Designing a minibinder against an SRPBCC family protein

A phenylalanine on one of the target's strands sits at a meeting point: the starting binder pairs with its backbone and gathers leucine, tryptophan and phenylalanine side chains around its ring. The target is an SRPBCC family protein from Actinomycetes, and the binder has 63 residues.

Target sequence: MAWRPRRDPLPDEVRAALQLRRKERILTTTPDRAGRWHVATDQALHLDADDGHRRVPWHCVDRATWDRDTEQLVIFEVADFGQPQPRYALDMAEPGQLLEVVRERVTASIVLSRHVPVAGSRGLKVVARRPPAGDGGVSWSFWLDNGLEPDTPEVVEAANRGLAEARAELGL

Starting binder: QDVRYILHLEEVDGKLVANFYRVDENDDSEPLPVFIEKDEDKVTVWLLVDDKLVPWTFPFKFR

Predicted structure:
């Protein structure tokens, strides 16, 4: 019997449910403790959520954190207007390759990130992102460091300055 | 106070859309009211924080 490369252990029914787009390639597959399969591709994060399959393009993955105390990989998606952020908590023994790929793919969606100081080392971060697979408008986010309030004049001025500088750098 | 504020701004089909959140120490997100006022040479994003309406004004230019 000839040796074969180790193949992806993804169950056939999970693979079929992904409905991968043309030229979409799987980067990693990971089961959680509940036996649910999560799949990162070059275009999107595919989550097996309680209410079914969820495909999250990388520019829509807002943040991901590893919670060591609960042993969960927690992922937040950018919400639709006026809705709570979708939150996915994946029960895992360790964050593994999935967290590494999520970090890399989220970073790849960032076209510009600029930290604007306000008070000492605390400030705000201005981030511009684009869809990974094609044309699209730039999405902006402003991340205030812990302890900064949005009604502080210095914070408002920093956000304005940061956005203006970031837009100029991108030719916008 | 172990909270962080996040503002998202995106242009969708020629319209500016905003989402505003307060994130606590447990990484739980609370959506907060946000309104956009677009003028000819500026955009004001109004943030509602603890019953106070806070303006963030940006010099947006549209062609």
């Amino acid at each position: 019997m000839a040796w074969r490369p180790r193949r992806d252990p993804l169950p056939d029914e999970v693979r079929a449910a992904l409905q991968l787009r043309r030229k979409e390639r799987i980067l990693t597959t990971t089961p959680d403790r509940a036996g649910r399969w999560h799949v990162a591709t070059d275009q999107a994060l595919h989550l097996d959520a309680d209410d079914g399959h969820r495909r999250v393009p990388w520019h829509c993955v807002d943040r991901a954190t590893w919670d060591r105390d609960t042993e969960q990989l927690v992922i937040f998606e950018v919400a639709d207007f006026g809705q709570p952020q979708p939150r996915y908590a994946l029960d895992m023994a360790e964050p593994g390759q999935l967290l590494e790929v999520v970090r890399e793919r989220v970073t790849a969606s960032i076209v510009l990130s600029r930290h604007v100081p306000v008070a000492g080392s605390r400030g705000l971060k201005v981030v511009a992102r684009r869809p990974p697979a094609g044309d699209g408008g730039v999405s902006w986010s402003f991340w205030l460091d812990n302890g900064l309030e949005p009604d502080t004049p210095e914070v408002v001025e920093a956000a304005n300055r940061g956005l203006a500088e970031a837009r100029a750098e991108l030719g916008l | 106070q172990d909270v962080r504020y996040i503002l998202h701004l995106e242009e969708v089909d020629g319209k500016l859309v905003a989402n505003f959140y307060r994130v606590d120490e447990n990484d739980d997100s609370e959506p907060l009211p946000v309104f956009i006022e677009k003028d000819e040479d500026k955009v004001t994003v109004w943030l509602l924080v603890d019953d106070k309406l806070v303006p963030w004004t940006f010099p947006f230019k549209f062609r």

All structures and binding changes here are a computational model's predictions, not observations. Each round mutates one binder residue in the incumbent, the best design so far, and compares the two.

Problem: What does Trp56Phe do on the binder's sixth strand?

Solution: Predicted affinity falls sharply, and the starting design stays. Trp56 lies against the target's Phe142, Leu144, Pro150, Val155, Val156 and Ala159 and hydrogen-bonds to the Pro150 backbone. Phenylalanine, smaller and lacking a ring NH, loses that bond and the contacts with Phe142, Leu144 and Val155, probably leaving this hydrophobic patch underfilled.

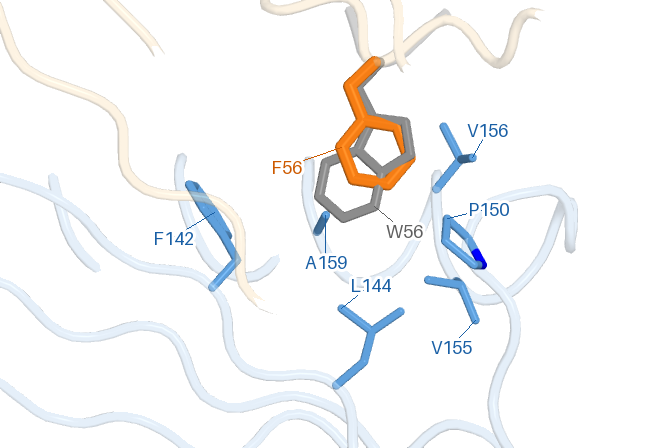
Trp56Phe, with the old side chain gray, the new one orange and target residues, including Phe142, Leu144 and Pro150, blue. These views use one predicted model apiece and draw its polar contacts as dashes; only those that persist from model to model count as bonds in the text.

Problem: How does Ser29Asp fare on the third strand?

Solution: The modelled interaction gets weaker, so the mutation is dropped. Ser29 hydrogen-bonds to the target's Arg63 and Gln85. Aspartate forms a salt bridge with Arg63, but the binder's Asp27 loses its own. Losing Gln85 and placing negative charge near the target's Asp62 may tip the balance.

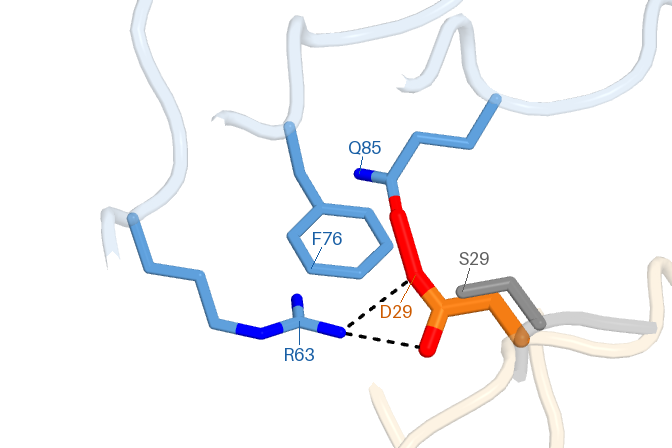
Ser29Asp with target Arg63, Phe76 and Gln85.

Problem: What follows from Val17Lys on the second strand?

Solution: Predicted affinity rises, and this becomes the incumbent. Valine rests against the target's Phe81, which lysine only grazes. Elsewhere, binder Asn19 settles against Phe81 and binder Asp27 draws closer to target Arg63, while binder Ser29 loses its bond to that arginine. Lysine's own contacts do not explain the gain.

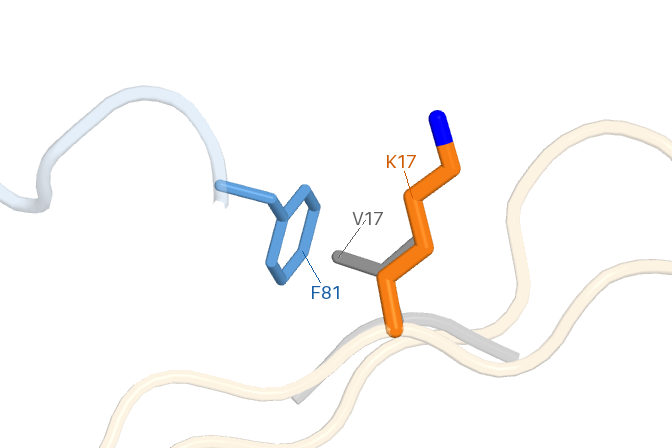
Val17Lys with target Phe81.

Problem: Does Val3Ile, in the N-terminal loop, make a difference?

Solution: The predicted effect is neutral, and the incumbent stands. Both residues hydrogen-bond through their backbone to the target's Asn146, although a backbone bond to target Gly147 disappears. The extra carbon finds no new partner.

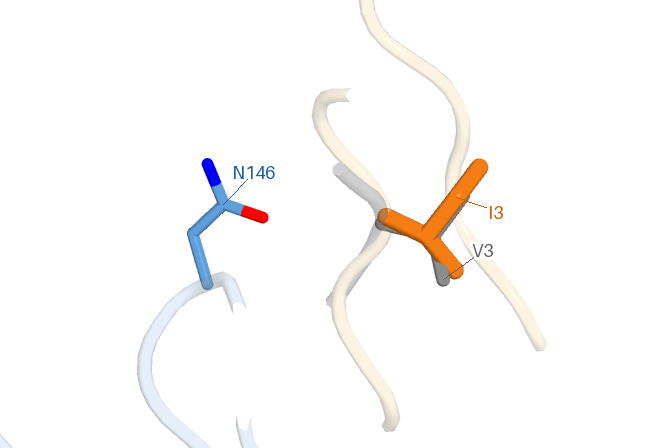
Val3Ile with target Asn146.

Problem: What comes of the loop mutation Asn26Lys?

Solution: There is a predicted gain, and Lys26 joins Lys17 in the incumbent. Asparagine has no lasting contact with the target, whereas the longer, positive lysine forms a salt bridge with its Asp67, a plausible source of the gain. The binder's Asp2 and Arg4 also pick up backbone bonds to target Asn146 and Leu144.

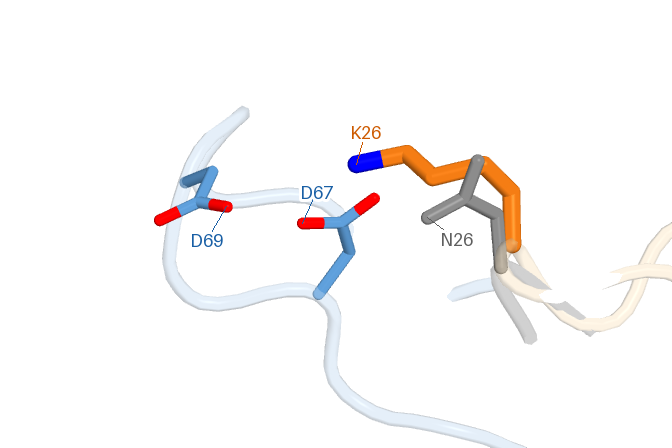
Asn26Lys with target Asp67 and Asp69.

Problem: How does the first strand respond to Leu9Lys?

Solution: The predicted loss is large, and leucine stays. Leu9 pairs its backbone with the target's Trp140 and leans on Phe142. The lysine variant cannot be placed reliably on the target, so its contacts are unknown. A charge may be poorly tolerated in this nonpolar spot.

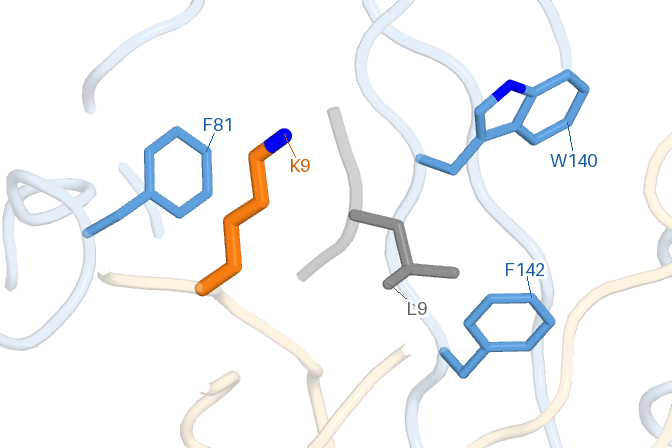
Leu9Lys, laid onto the earlier design's pose, with target Phe81, Trp140 and Phe142.

Problem: What happens next door with His8Trp?

Solution: Predicted affinity falls, leaving the incumbent in place. His8 hydrogen-bonds to the target's Asp62 and touches Val78 and Ser141. Tryptophan keeps the latter contacts and reaches Arg129, but gives up the bond. Binder Asn19 and Tyr21 also lose bonds to the backbone of target Asp80 and Gln83, suggesting that the bulky ring disturbs the fit along that loop.

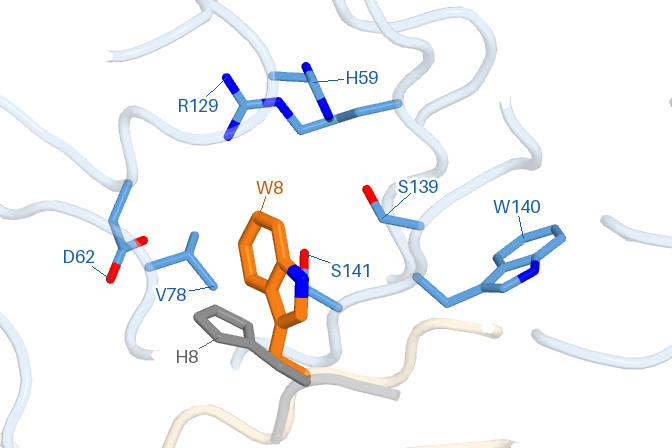
His8Trp with target residues including Asp62, Val78, Arg129 and Ser141.

Problem: What does Asp27Tyr change on the third strand?

Solution: Predicted affinity holds about level, and aspartate is retained. Tyrosine forfeits the salt bridge to the target's Arg63 and the hydrogen bond to Thr65, yet still touches Thr65 and bonds to Arg63 through its backbone. The charge appears dispensable.

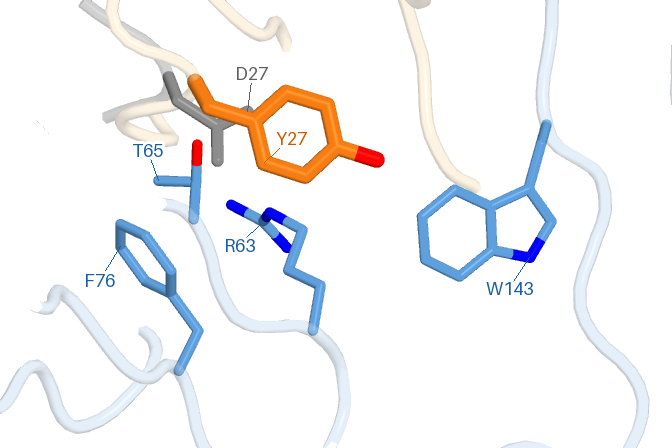
Asp27Tyr with target Arg63, Thr65, Phe76 and Trp143.

Problem: Back on the first strand, what is the effect of His8Arg?

Solution: The modelled interaction gets stronger, and Arg8 enters the incumbent. Like tryptophan, arginine gives up the bond to the target's Asp62 while keeping Val78 and Ser141. However, it also lies against Phe81 and hydrogen-bonds to Ser139 and the Ala79 backbone, and binder Glu10 gains contact with target Pro131. A flexible chain tipped with hydrogen-bond donors seems to suit this space.

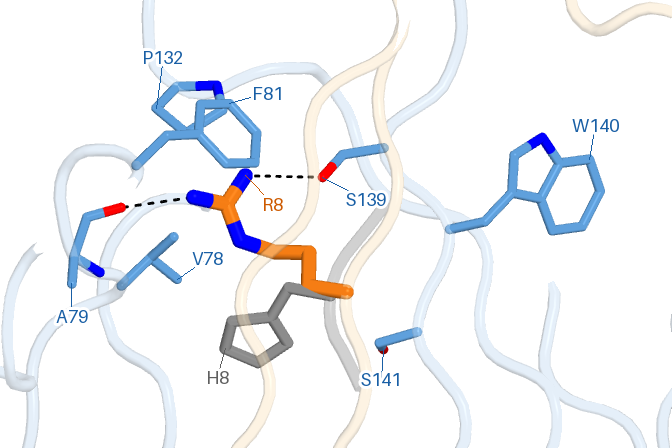
His8Arg with target residues including Val78, Ala79, Phe81, Ser139 and Ser141.

Problem: Does Asp2Asn matter near the N-terminus?

Solution: The prediction hardly moves, so the incumbent remains. Either residue pairs with the target's Asn146 backbone to backbone, a contact that needs no side-chain charge.

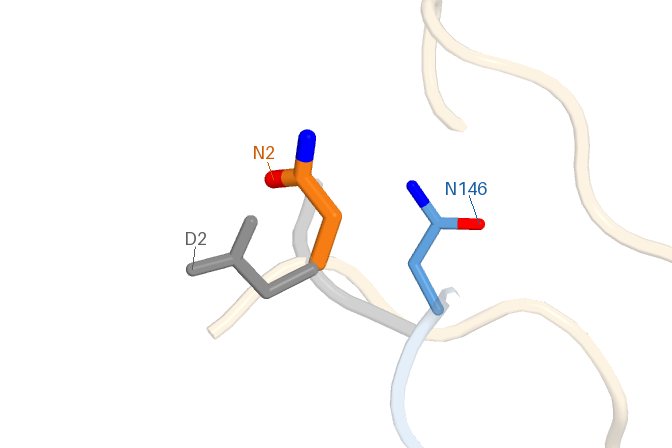
Asp2Asn with target Asn146.

Problem: What does Arg4Met do at the start of the first strand?

Solution: The predicted effect is negative, and arginine is kept. Arg4 pairs with the backbone of the target's Leu144 and rests on Asn146, while methionine lies against Trp143 instead. Binder Asp2 loses its pairing with Asn146, and binder Lys26 its salt bridge to target Asp67. A shift at this end of the strand may account for the loss.

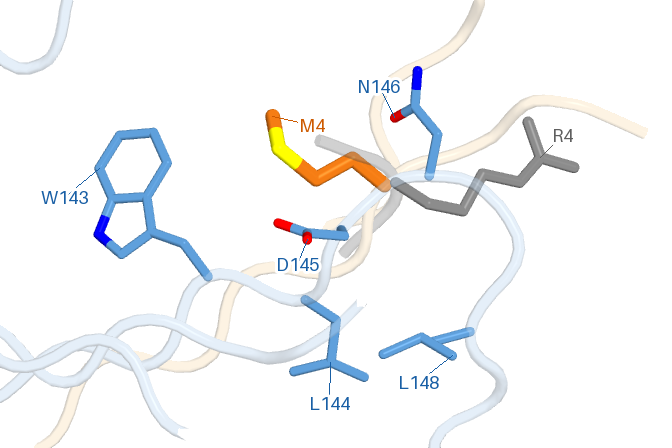
Arg4Met with target residues including Trp143, Leu144 and Asn146.

Problem: How does Phe60Glu fare in the C-terminal loop?

Solution: Predicted affinity is essentially unchanged, and the mutation is not adopted. Phe60 touches Leu163 and Arg167 on the target's helix, while glutamate makes no persistent contact, even with the arginine. This peripheral packing seems to contribute little.

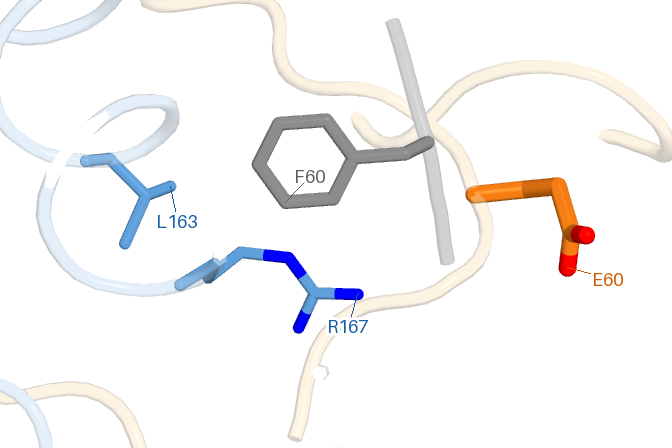
Phe60Glu with target Leu163 and Arg167.

Problem: What results from Pro31Leu on the third strand?

Solution: There is no clear predicted gain or loss, and proline stays. Leucine keeps proline's contact with the target's Pro84 and extends it to Gly82 and Gln83, but covering more of this loop brings no evident benefit.

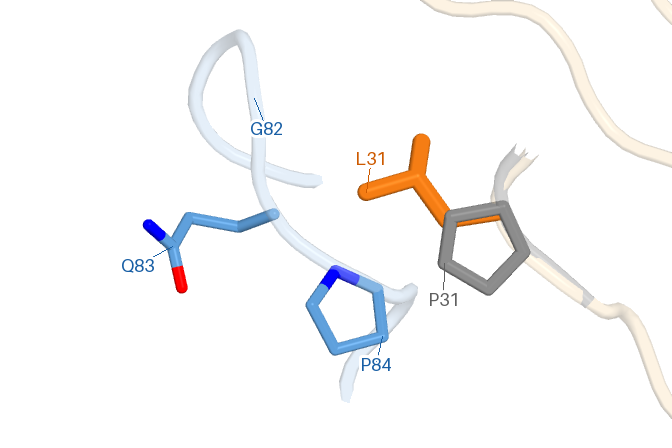
Pro31Leu with target Gly82, Gln83 and Pro84.

Problem: How does the second strand take Ala18Phe?

Solution: The modelled interaction gets much weaker, so alanine remains. Both side chains merely brush the target's Phe81. Binder Arg8, however, leaves target Ala79, Phe81 and Ser139 for a salt bridge with Asp62, close to the like-charged Arg129. The added bulk may act indirectly by altering how the binder's strands sit.

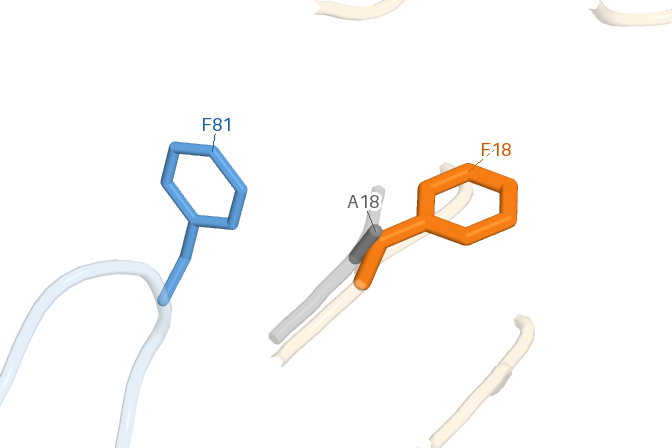
Ala18Phe with target Phe81.

Problem: What is the effect of Glu10Trp on the first strand?

Solution: Predicted affinity falls steeply, and the incumbent holds. Glu10 touches the target's Phe81, Pro131 and Ser139 and hydrogen-bonds to the serine. Tryptophan only rests on Ser139. Binder Arg8 again loses target Ala79, Phe81 and Ser139 and ends up near Arg129, suggesting that glutamate helps to position it.

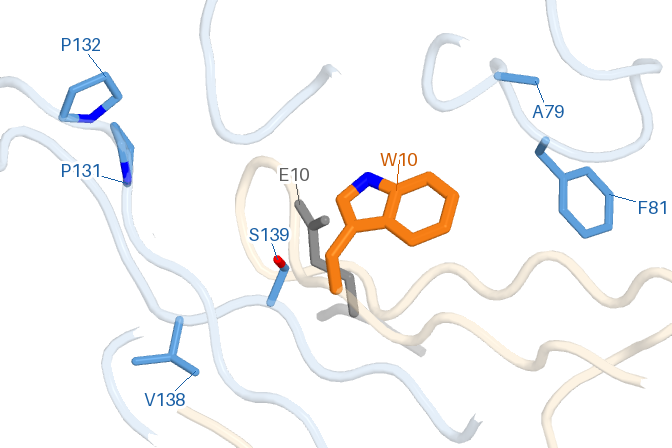
Glu10Trp with target residues including Ala79, Phe81, Pro131 and Ser139.

Problem: What about Asp27Asn on the third strand?

Solution: The predicted effect is negligible, so Asp27 stays. Asparagine replaces the salt bridge to the target's Arg63 with a hydrogen bond, keeping the backbone bond and the Thr65 contact. As with tyrosine, losing the charge seems to cost little.

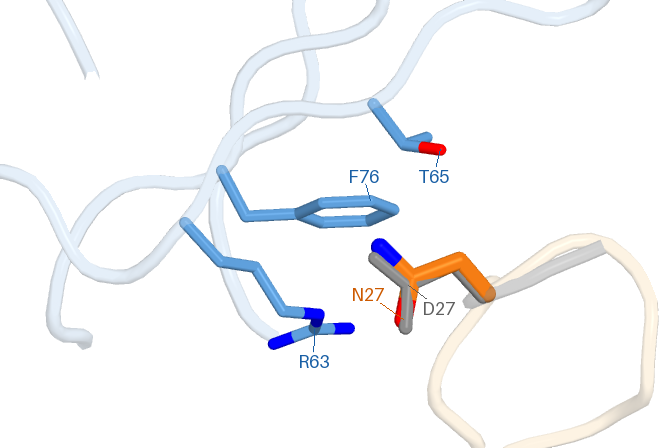
Asp27Asn with target Arg63, Thr65 and Phe76.

Problem: What does Leu7Ala do in the middle of the first strand?

Solution: A large predicted loss follows, and leucine is kept. Alanine still pairs with and touches the target's Phe142, but offers far less nonpolar surface. Binder Asp2, Val3 and Arg4 lose contacts with target Asn146, Trp143 and Leu144, respectively, so leucine's bulk may steady the strand.

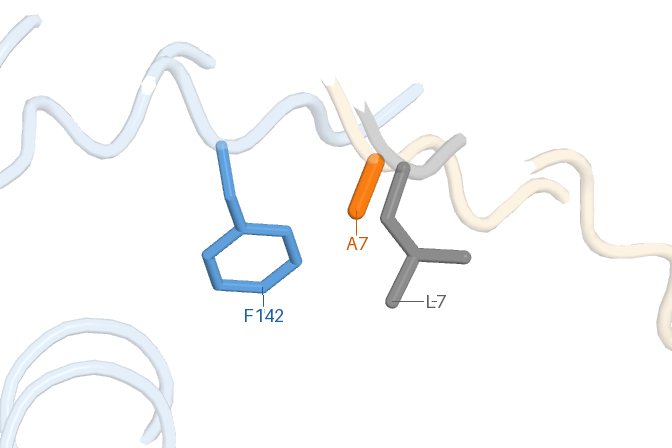
Leu7Ala with target Phe142.

The best design overall is His8Arg+Val17Lys+Asn26Lys, with a confidently modelled interface and much higher predicted affinity than the start.

Final binder: QDVRYILRLEEVDGKLKANFYRVDEKDDSEPLPVFIEKDEDKVTVWLLVDDKLVPWTFPFKFR

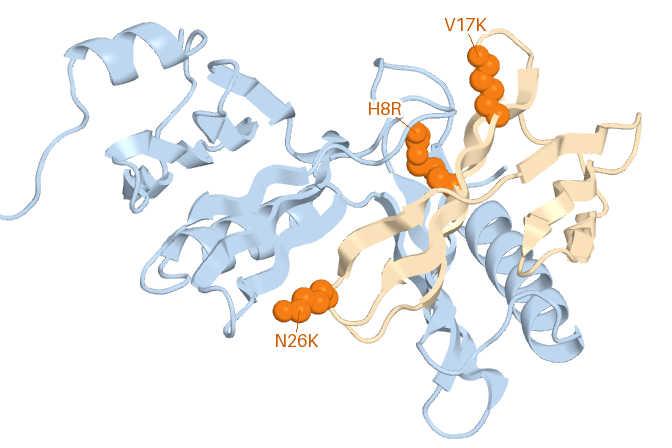
The final complex, with the target pale blue, the binder pale orange and the side chains that differ from the start as orange spheres.

The predictions favor a binder whose first strand pairs with the target's Trp140, Phe142 and Leu144, with arginine at binder position 4 and full-sized hydrophobic side chains at 7 and 9, here leucines. Tryptophan at 56 fills the neighboring hydrophobic patch and bonds to the backbone of target Pro150. Around target Phe81 and Ser139, they favor hydrogen-bonding arginine at 8 and glutamate at 10, with lysine at 17 and a small residue at 18. Lysine at 26 complements target Asp67 and Asp69.

The predictions argue against shrinking binder positions 7 or 56, charging 9, putting methionine at 4, placing large aromatic rings at 8, 10 or 18, and adding negative charge at 29 near target Asp62. Binder positions 2, 3, 27, 31 and 60 accept the substitutions tried with little predicted change.